A nanobody against a Leptospira PIN domain protein

The starting design is a 117-residue nanobody that sits on a mostly helical surface of its target, a PIN domain protein from Leptospira. All structures and binding outcomes here are computational predictions, and none comes from an assay.

Target: MKLLVSSDCFRDLMLGNSASRRSVSNAIESLTKKNHIFVLALPSLDTVLAKEPDPLTREIIWNQSKNLFLDFLTIRKEEISLAIRLSASKNLDWKEWLEIATASLADLDGILCTDPKWKEQNLVKILLAQEIDLDGVA

Starting design: EVQLVESGGGLVQPGGSLTLSCAASGFTIQIDNMAWYRQAPGKKRELVAYISYLGFKNYMKSVKGRFTISRDNAKNSVYLQMNSLRAEDTAVYYCAAIGFSFNKRYWGQGTLVTVSS

The predicted pose of the binder on its target:
Amino acid sequence: MKLLVSSDCFRDLMLGNSASRRSVSNAIESLTKKNHIFVLALPSLDTVLAKEPDPLTREIIWNQSKNLFLDFLTIRKEEISLAIRLSASKNLDWKEWLEIATASLADLDGILCTDPKWKEQNLVKILLAQEIDLDGVA
Amino acid sequence: EVQLVESGGGLVQPGGSLTLSCAASGFTIQIDNMAWYRQAPGKKRELVAYISYLGFKNYMKSVKGRFTISRDNAKNSVYLQMNSLRAEDTAVYYCAAIGFSFNKRYWGQGTLVTVSS
């Protein structure tokens, strides 16, 4: 599968506490072993880099990101327009609808995330990191 | 109780090899970025290499191709393989944890590497 890593999942991977980083990194490792591929929305990278003040840690985040992700997706007027239409449904917030629109328009197979609320739509397949992180990852 | 303990330093001739080890205790390195730094007499401490917790590596220009950083999460240890050593590699080498497990960098006490005829 080609999967979008959600902004919050990426933040947990790069800046999260020990449990969050372990959970997401184990899910990514498991999915990589099954030949799944990851992409990131470019604003997610910017947001994480902006929160990290240490230049060496910024370099490490970038080096990890450029090796982990096949591509960094931009947000264009088409993503904005679709997200506005989707956001008429109030079950998710703007941020989730924008990422769903981005994944849909890029023809991605799903979104890797951590919050079960993402499953309250069926436009894009949702994978929860904690469900993949389990020892029985078969 | 967090400790990083370097070992493997010593006296070696130019062109020789050494392997530095860094044993961590009081935390697991699995989720931390790890690095080697060095400090020569009268010089500032400089980054030699790092290895991210996802396993991605980088090296300073002057050691690229000669030094290899590695990690063994099961042994809670980081290594620096140093080949083709030169006199300018003479320094105290420090292991460092640069991770989100701690809100700061942790340093070992260092191990001396002397490259001399």
């Amino acid at each position: 599968m080609k999967l979008l890593v959600s902004s919050d999942c990426f933040r947990d991977l790069m800046l999260g506490n020990s449990a969050s980083r372990r959970s997401v990194s184990n899910a990514i490792e498991s999915l990589t072993k099954k030949n799944h591929i990851f992409v990131l929305a470019l604003p997610s990278l910017d947001t994480v880099l902006a929160k990290e003040p240490d230049p060496l840690t910024r370099e490490i985040i970038w080096n990890q990101s450029k090796n982990l992700f096949l591509d960094f997706l931009t947000i264009r007027k088409e993503e904005i327009s679709l997200a506005i239409r989707l956001s008429a449904s109030k079950n998710l917030d703007w941020k989730e609808w924008l990422e769903i629109a981005t994944a849909s328009l890029a023809d991605l197979d799903g979104i890797l995330c951590t919050d079960p609320k993402w499953k309250e739509q069926n436009l894009v397949k949702i994978l929860l990191a904690q469900e993949i992180d389990l020892d029985g990852v078969a | 109780e967090v400790q990083l303990v370097e070992s493997g330093g010593g006296l070696v001739q130019p062109g020789g090899s050494l392997t530095l080890s860094c044993a961590a205790s009081g935390f697991t390195i699995q989720i931390d970025n790890m690095a080697w730094y060095r400090q020569a007499p009268g010089k500032k401490r400089e980054l030699v290499a790092y290895i991210s917790y996802l396993g991605f590596k980088n090296y300073m220009k002057s050691v690229k191709g000669r030094f290899t950083i590695s990690r063994d999460n099961a042994k809670n240890s980081v290594y620096l393989q140093m080949n083709s050593l030169r006199a300018e590699d003479t320094a105290v080498y420090y292991c460092a944890a640069i991770g989100f497990s701690f809100n700061k960098r942790y340093w070992g006490q260092g191990t001396l590497v002397t490259v001399s005829s």

Numbering is sequential along each chain and follows no antibody scheme. In the binder's CDR1, Gln30 and Ile31 meet the target around Arg21 and Arg22, while Asn33 rests on target Ile60. CDR2 lies along the target helix bearing Glu59, Gln64 and Asn67. In CDR3, Phe100 leans on target Met14, Leu15, Arg21 and Thr57, and Arg105 forms a salt bridge with target Asp54.

1. The F56N/R105L form is predicted to perform far worse than the starting design, which remains the incumbent, or best so far. Binder Phe56 had covered target Gln64 and Asn67, and binder Arg105 had paired with target Asp54. The variant has no reliable pose. Losing the ring, the charge or both could be responsible.

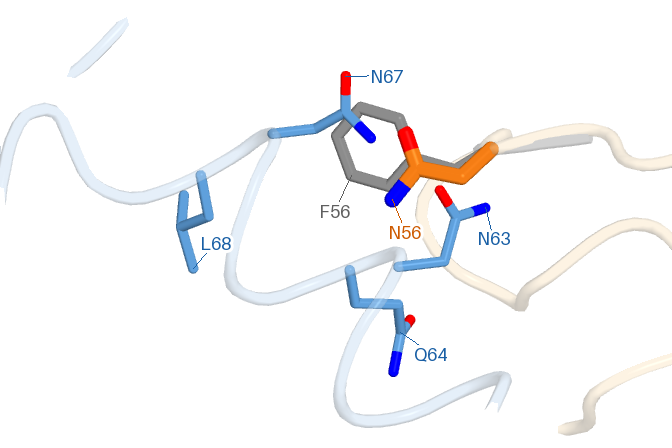
F56N laid onto the earlier pose near target Gln64 and Asn67, with the old side chain gray, the new one orange and target residues blue. Only one of the repeated predictions is pictured each time, with dashes for its possible hydrogen bonds; the text follows the consensus of the predictions, so the two can differ.

2. Against the incumbent, the L54H variant loses heavily on predicted affinity. Binder Leu54 had rested against target Gln64 and hydrogen-bonded to it through the backbone. With histidine, no dependable binding mode emerges, which suggests that a flat, polar ring substitutes poorly for an aliphatic side chain here.

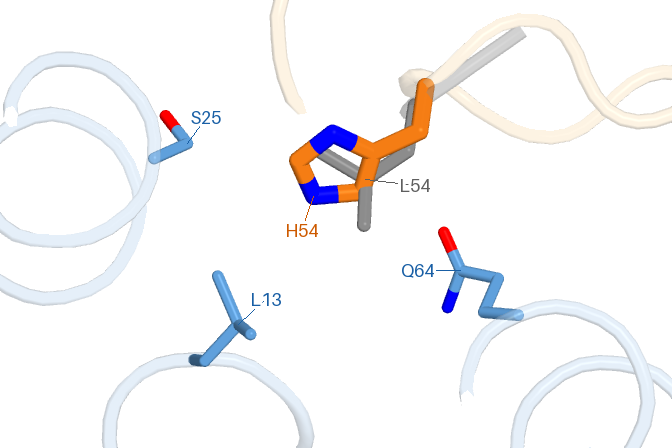
L54H laid onto the earlier pose, with target Leu13, Ser25 and Gln64.

3. The computed verdict on F100P is improved binding, and the edit is carried forward. Of the phenylalanine's target contacts with Met14, Leu15, Arg21 and Thr57, proline keeps only Arg21. Contacts therefore do not explain the gain. Proline restricts the backbone and may hold CDR3 in a favorable shape.

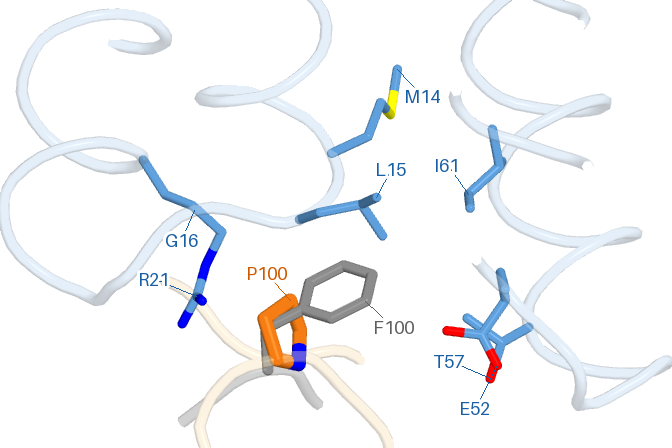
F100P with target residues including Met14, Leu15, Arg21 and Thr57.

4. The Y50I/P100F form is expected to perform far worse than the incumbent. Binder Tyr50 had spanned target Leu56, Glu59 and Ile60, hydrogen-bonding to Glu59 and Asn63, but the variant cannot be placed with confidence. Isoleucine lacks tyrosine's reach and hydroxyl, though its effect cannot be separated from that of undoing the proline edit.

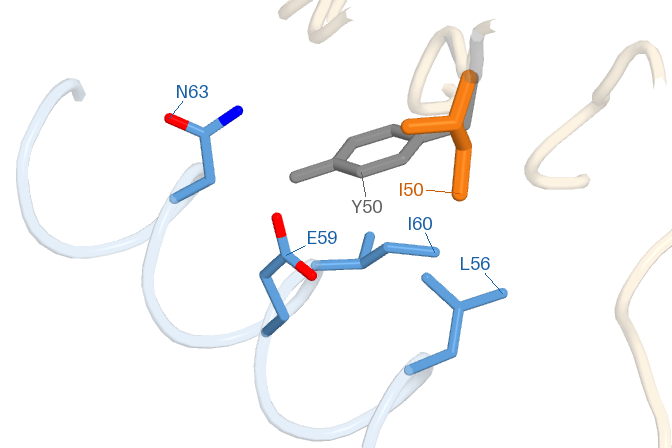
Y50I laid onto the earlier pose, with target Leu56, Glu59, Ile60 and Asn63.

5. The S52H variant loses to the incumbent by a wide margin on modelled affinity. Binder Ser52 had sat against target Gln64 and hydrogen-bonded to it, whereas histidine leaves the pose uncertain. The ring is probably too large for a site that accommodates a small hydroxyl group.

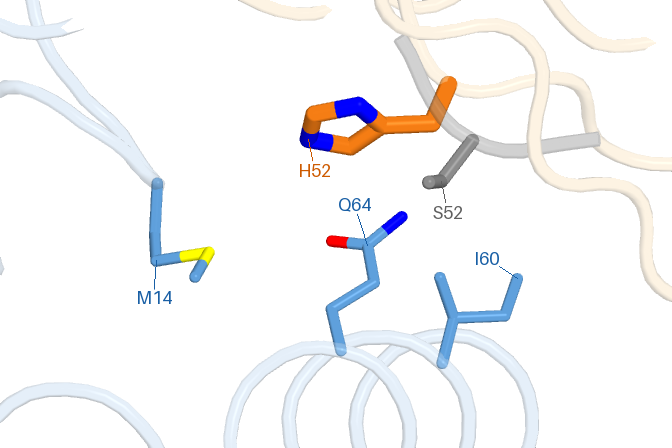
S52H with target Met14, Ile60 and Gln64.

6. The predicted verdict on K57T/S101E is improved binding, and both edits are kept. Binder Lys57 had only grazed target Asn63, while Thr57 makes a backbone hydrogen bond to it. Binder Ser101 had hydrogen-bonded to target Arg21, while Glu101 has no consistent partner at this stage. Its charge may suit the target's nearby arginines, but neither edit can be credited alone.

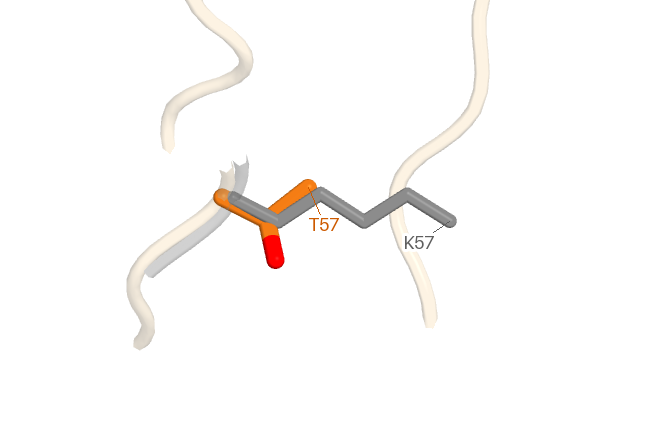
K57T, with no target residue close enough to be drawn.

7. The Q30R form is predicted to perform on a par with the incumbent and is not adopted. The binder trades a hydrogen bond to target Arg22 for bonds to target Ser25 and Asn26. Either long polar side chain can apparently find a partner on this helix.

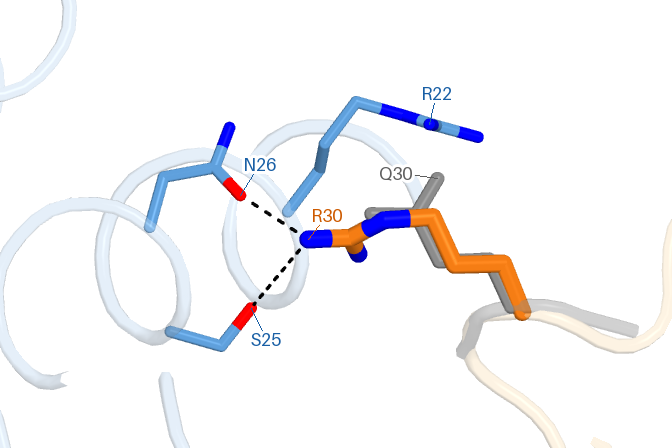
Q30R with target Arg22, Ser25 and Asn26.

8. Against the incumbent, the L54Q variant loses badly on computed affinity. Binder Leu54 had touched target Leu13 as well as Gln64, and glutamine yields no trustworthy pose. Together with the histidine result, this points to a need for nonpolar packing at this position.

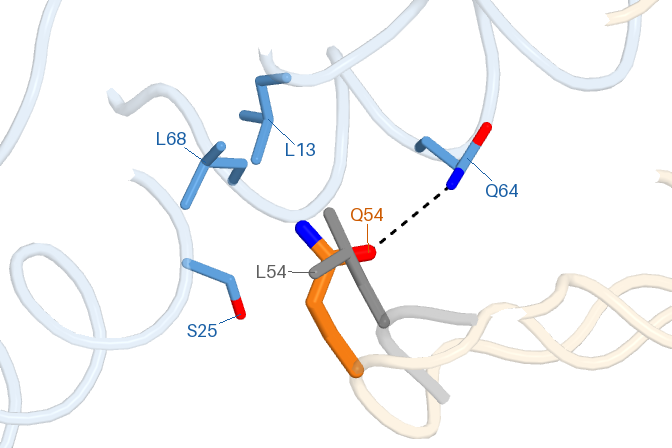
L54Q with target Leu13, Ser25, Gln64 and Leu68.

9. The modelled verdict on N33E/P100E is greatly reduced binding. Binder Asn33 had lain against target Ile60, and binder Pro100 against target Asn17 and Arg21. No convincing complex is found for the variant. A charge beside the hydrophobic isoleucine may be costly, as may a looser CDR3, and the trial does not distinguish them.

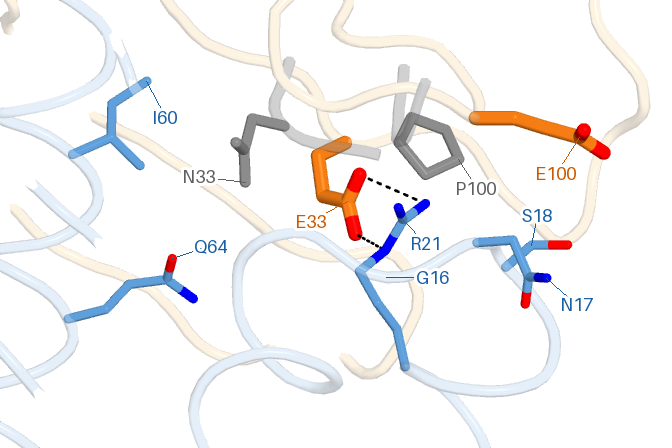
N33E/P100E with target residues including Asn17, Arg21 and Ile60.

10. The N33T form is predicted to perform better than the incumbent and replaces it. Like asparagine, threonine rests on target Ile60, and its methyl group plausibly suits that nonpolar neighbor. Elsewhere, binder Gln30 gains a hydrogen bond to target Asn26, and binder Tyr53 gains packing and a hydrogen bond with target Gln64, while binder Phe56 loses touch with target Leu68. The benefit may thus come partly from a resettling of the interface.

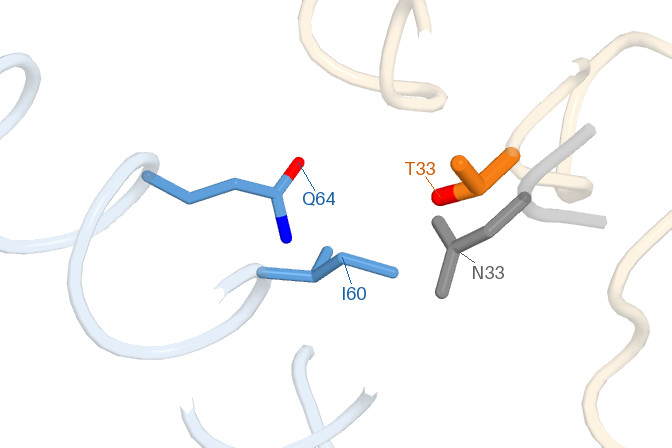
N33T with target Ile60 and Gln64.

11. The S52V variant falls far behind the incumbent on expected affinity. Valine still touches target Gln64 but cannot make serine's hydrogen bond. Among other shifts, binder Asp32 gains a salt bridge to target Arg21, while binder Gln30 loses its bonds to target Arg22 and Asn26. Considering histidine too, the site seems to need both small size and polarity.

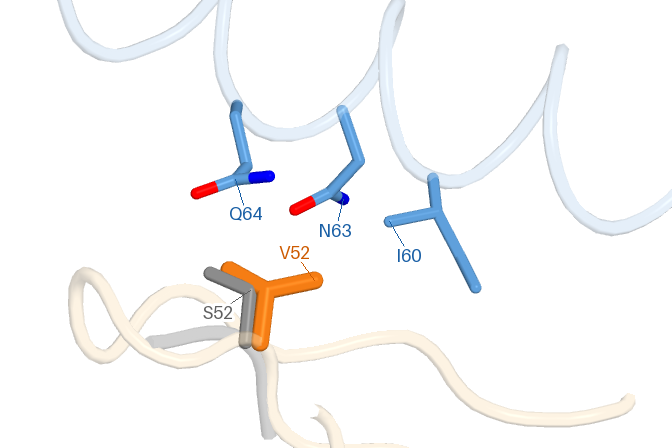
S52V with target Ile60, Asn63 and Gln64.

12. The computed verdict on T33F is sharply reduced binding. Binder Thr33 had fitted against target Ile60, and phenylalanine gives no reliable pose. Hydrophobicity alone appears insufficient, and the space that takes asparagine or threonine probably cannot hold an aromatic ring.

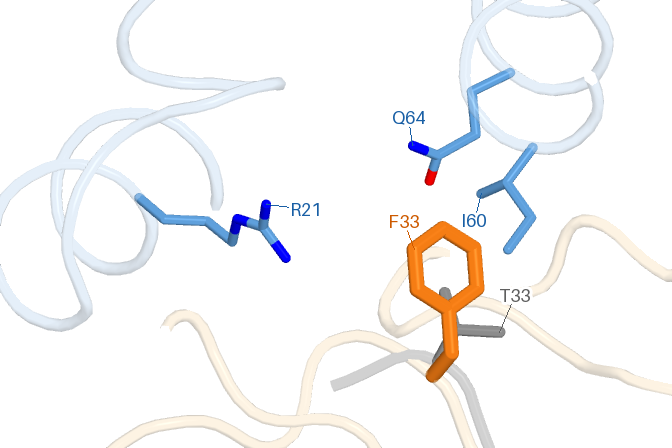
T33F laid onto the earlier pose, with target Arg21, Ile60 and Gln64.

13. The P100Q form is expected to perform far worse than the incumbent. Binder Pro100 had nestled against target Asn17, Ser18 and Arg21, and with glutamine the binding mode is unresolved. Since phenylalanine supports a pose in the starting design, backbone rigidity may be only part of the reason. A nonpolar ring may also pack here better than a flexible amide.

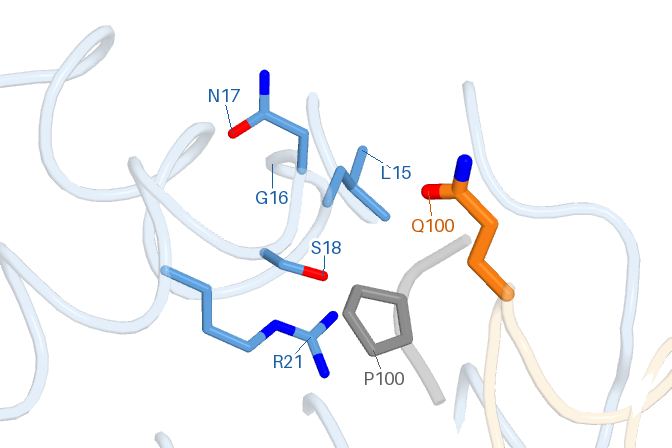
P100Q laid onto the earlier pose, near target Asn17, Ser18 and Arg21.

14. Against the incumbent, the R105W variant loses heavily on predicted affinity. By now binder Arg105 only brushes target Asp54 and Leu56, yet the tryptophan variant cannot be placed reliably. Such light contacts do not explain the loss, which might reflect longer-range charge attraction or the shape of CDR3.

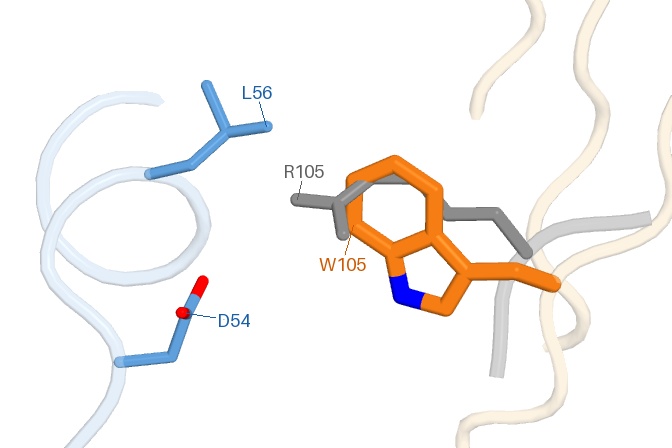
R105W laid onto the earlier pose, with target Asp54 and Leu56.

15. The modelled verdict on F56M is reduced binding. Methionine keeps the phenylalanine's contacts with target Gln64 and Asn67 and adds Asn63. Touching more residues does not ensure a better fit, and a rigid, flat ring may cover this helix at less conformational cost than a flexible chain.

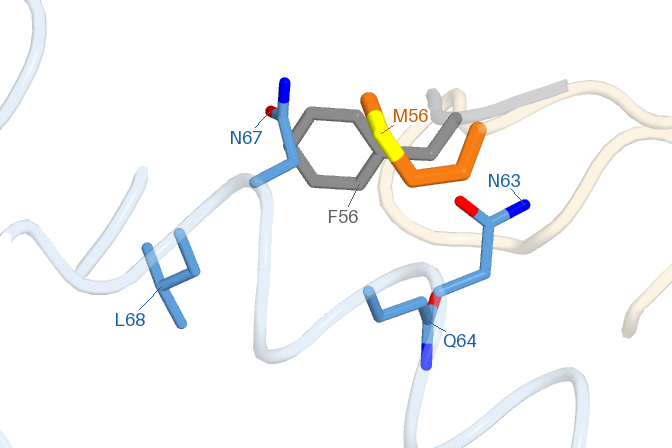
F56M with target Asn63, Gln64, Asn67 and Leu68.

16. The Y50F form is predicted to perform worse than the incumbent. The ring still lies across target Leu56, Glu59 and Ile60, but the hydrogen bond to target Asn63 becomes a simple packing contact. Binder Phe56 also regains target Leu68. Because the edit removes only a hydroxyl, the lost bond is the likeliest cause.

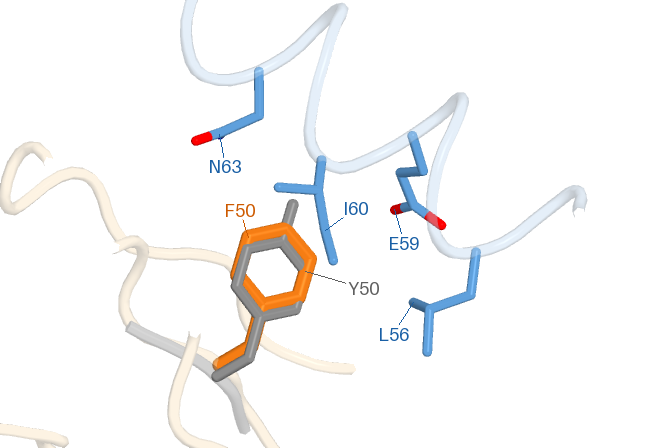
Y50F with target Leu56, Glu59, Ile60 and Asn63.

The best design overall is that of trial 10, carrying N33T/K57T/F100P/S101E. It is predicted to bind far better than the start, and its interface is modelled with confidence.

Final design: EVQLVESGGGLVQPGGSLTLSCAASGFTIQIDTMAWYRQAPGKKRELVAYISYLGFTNYMKSVKGRFTISRDNAKNSVYLQMNSLRAEDTAVYYCAAIGPEFNKRYWGQGTLVTVSS

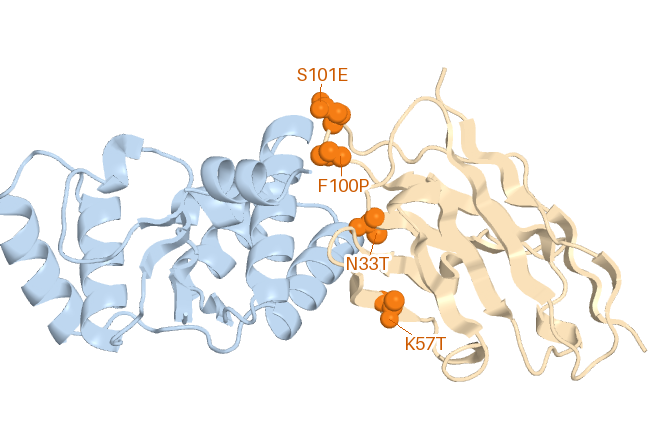
The whole final complex, with the target pale blue, the binder pale orange and side chains that differ from the start as orange spheres.

The predictions favor a binder whose CDR2 fits closely around target Gln64 and its helix. On the binder, that means a hydroxyl-bearing ring at 50, a small polar serine at 52, an aliphatic leucine at 54 and an aromatic ring at 56, supported by hydrogen bonds from Tyr53 and the Thr57 backbone. A compact threonine at 33 suits target Ile60.

Around target Ser18, Arg21 and Arg22, the modelled interface rests on binder Ile31, proline at 100 and a long polar residue at 30, where glutamine and arginine serve about equally. Binder Glu101 adds a hydrogen bond to target Ser18 in the final model, and binder Arg105 is best retained despite its slight contact. The predictions disfavor bulk at 33 or 52, polar replacements at 54, flexible chains at 56 or 100, and loss of the hydroxyl at 50 or 52.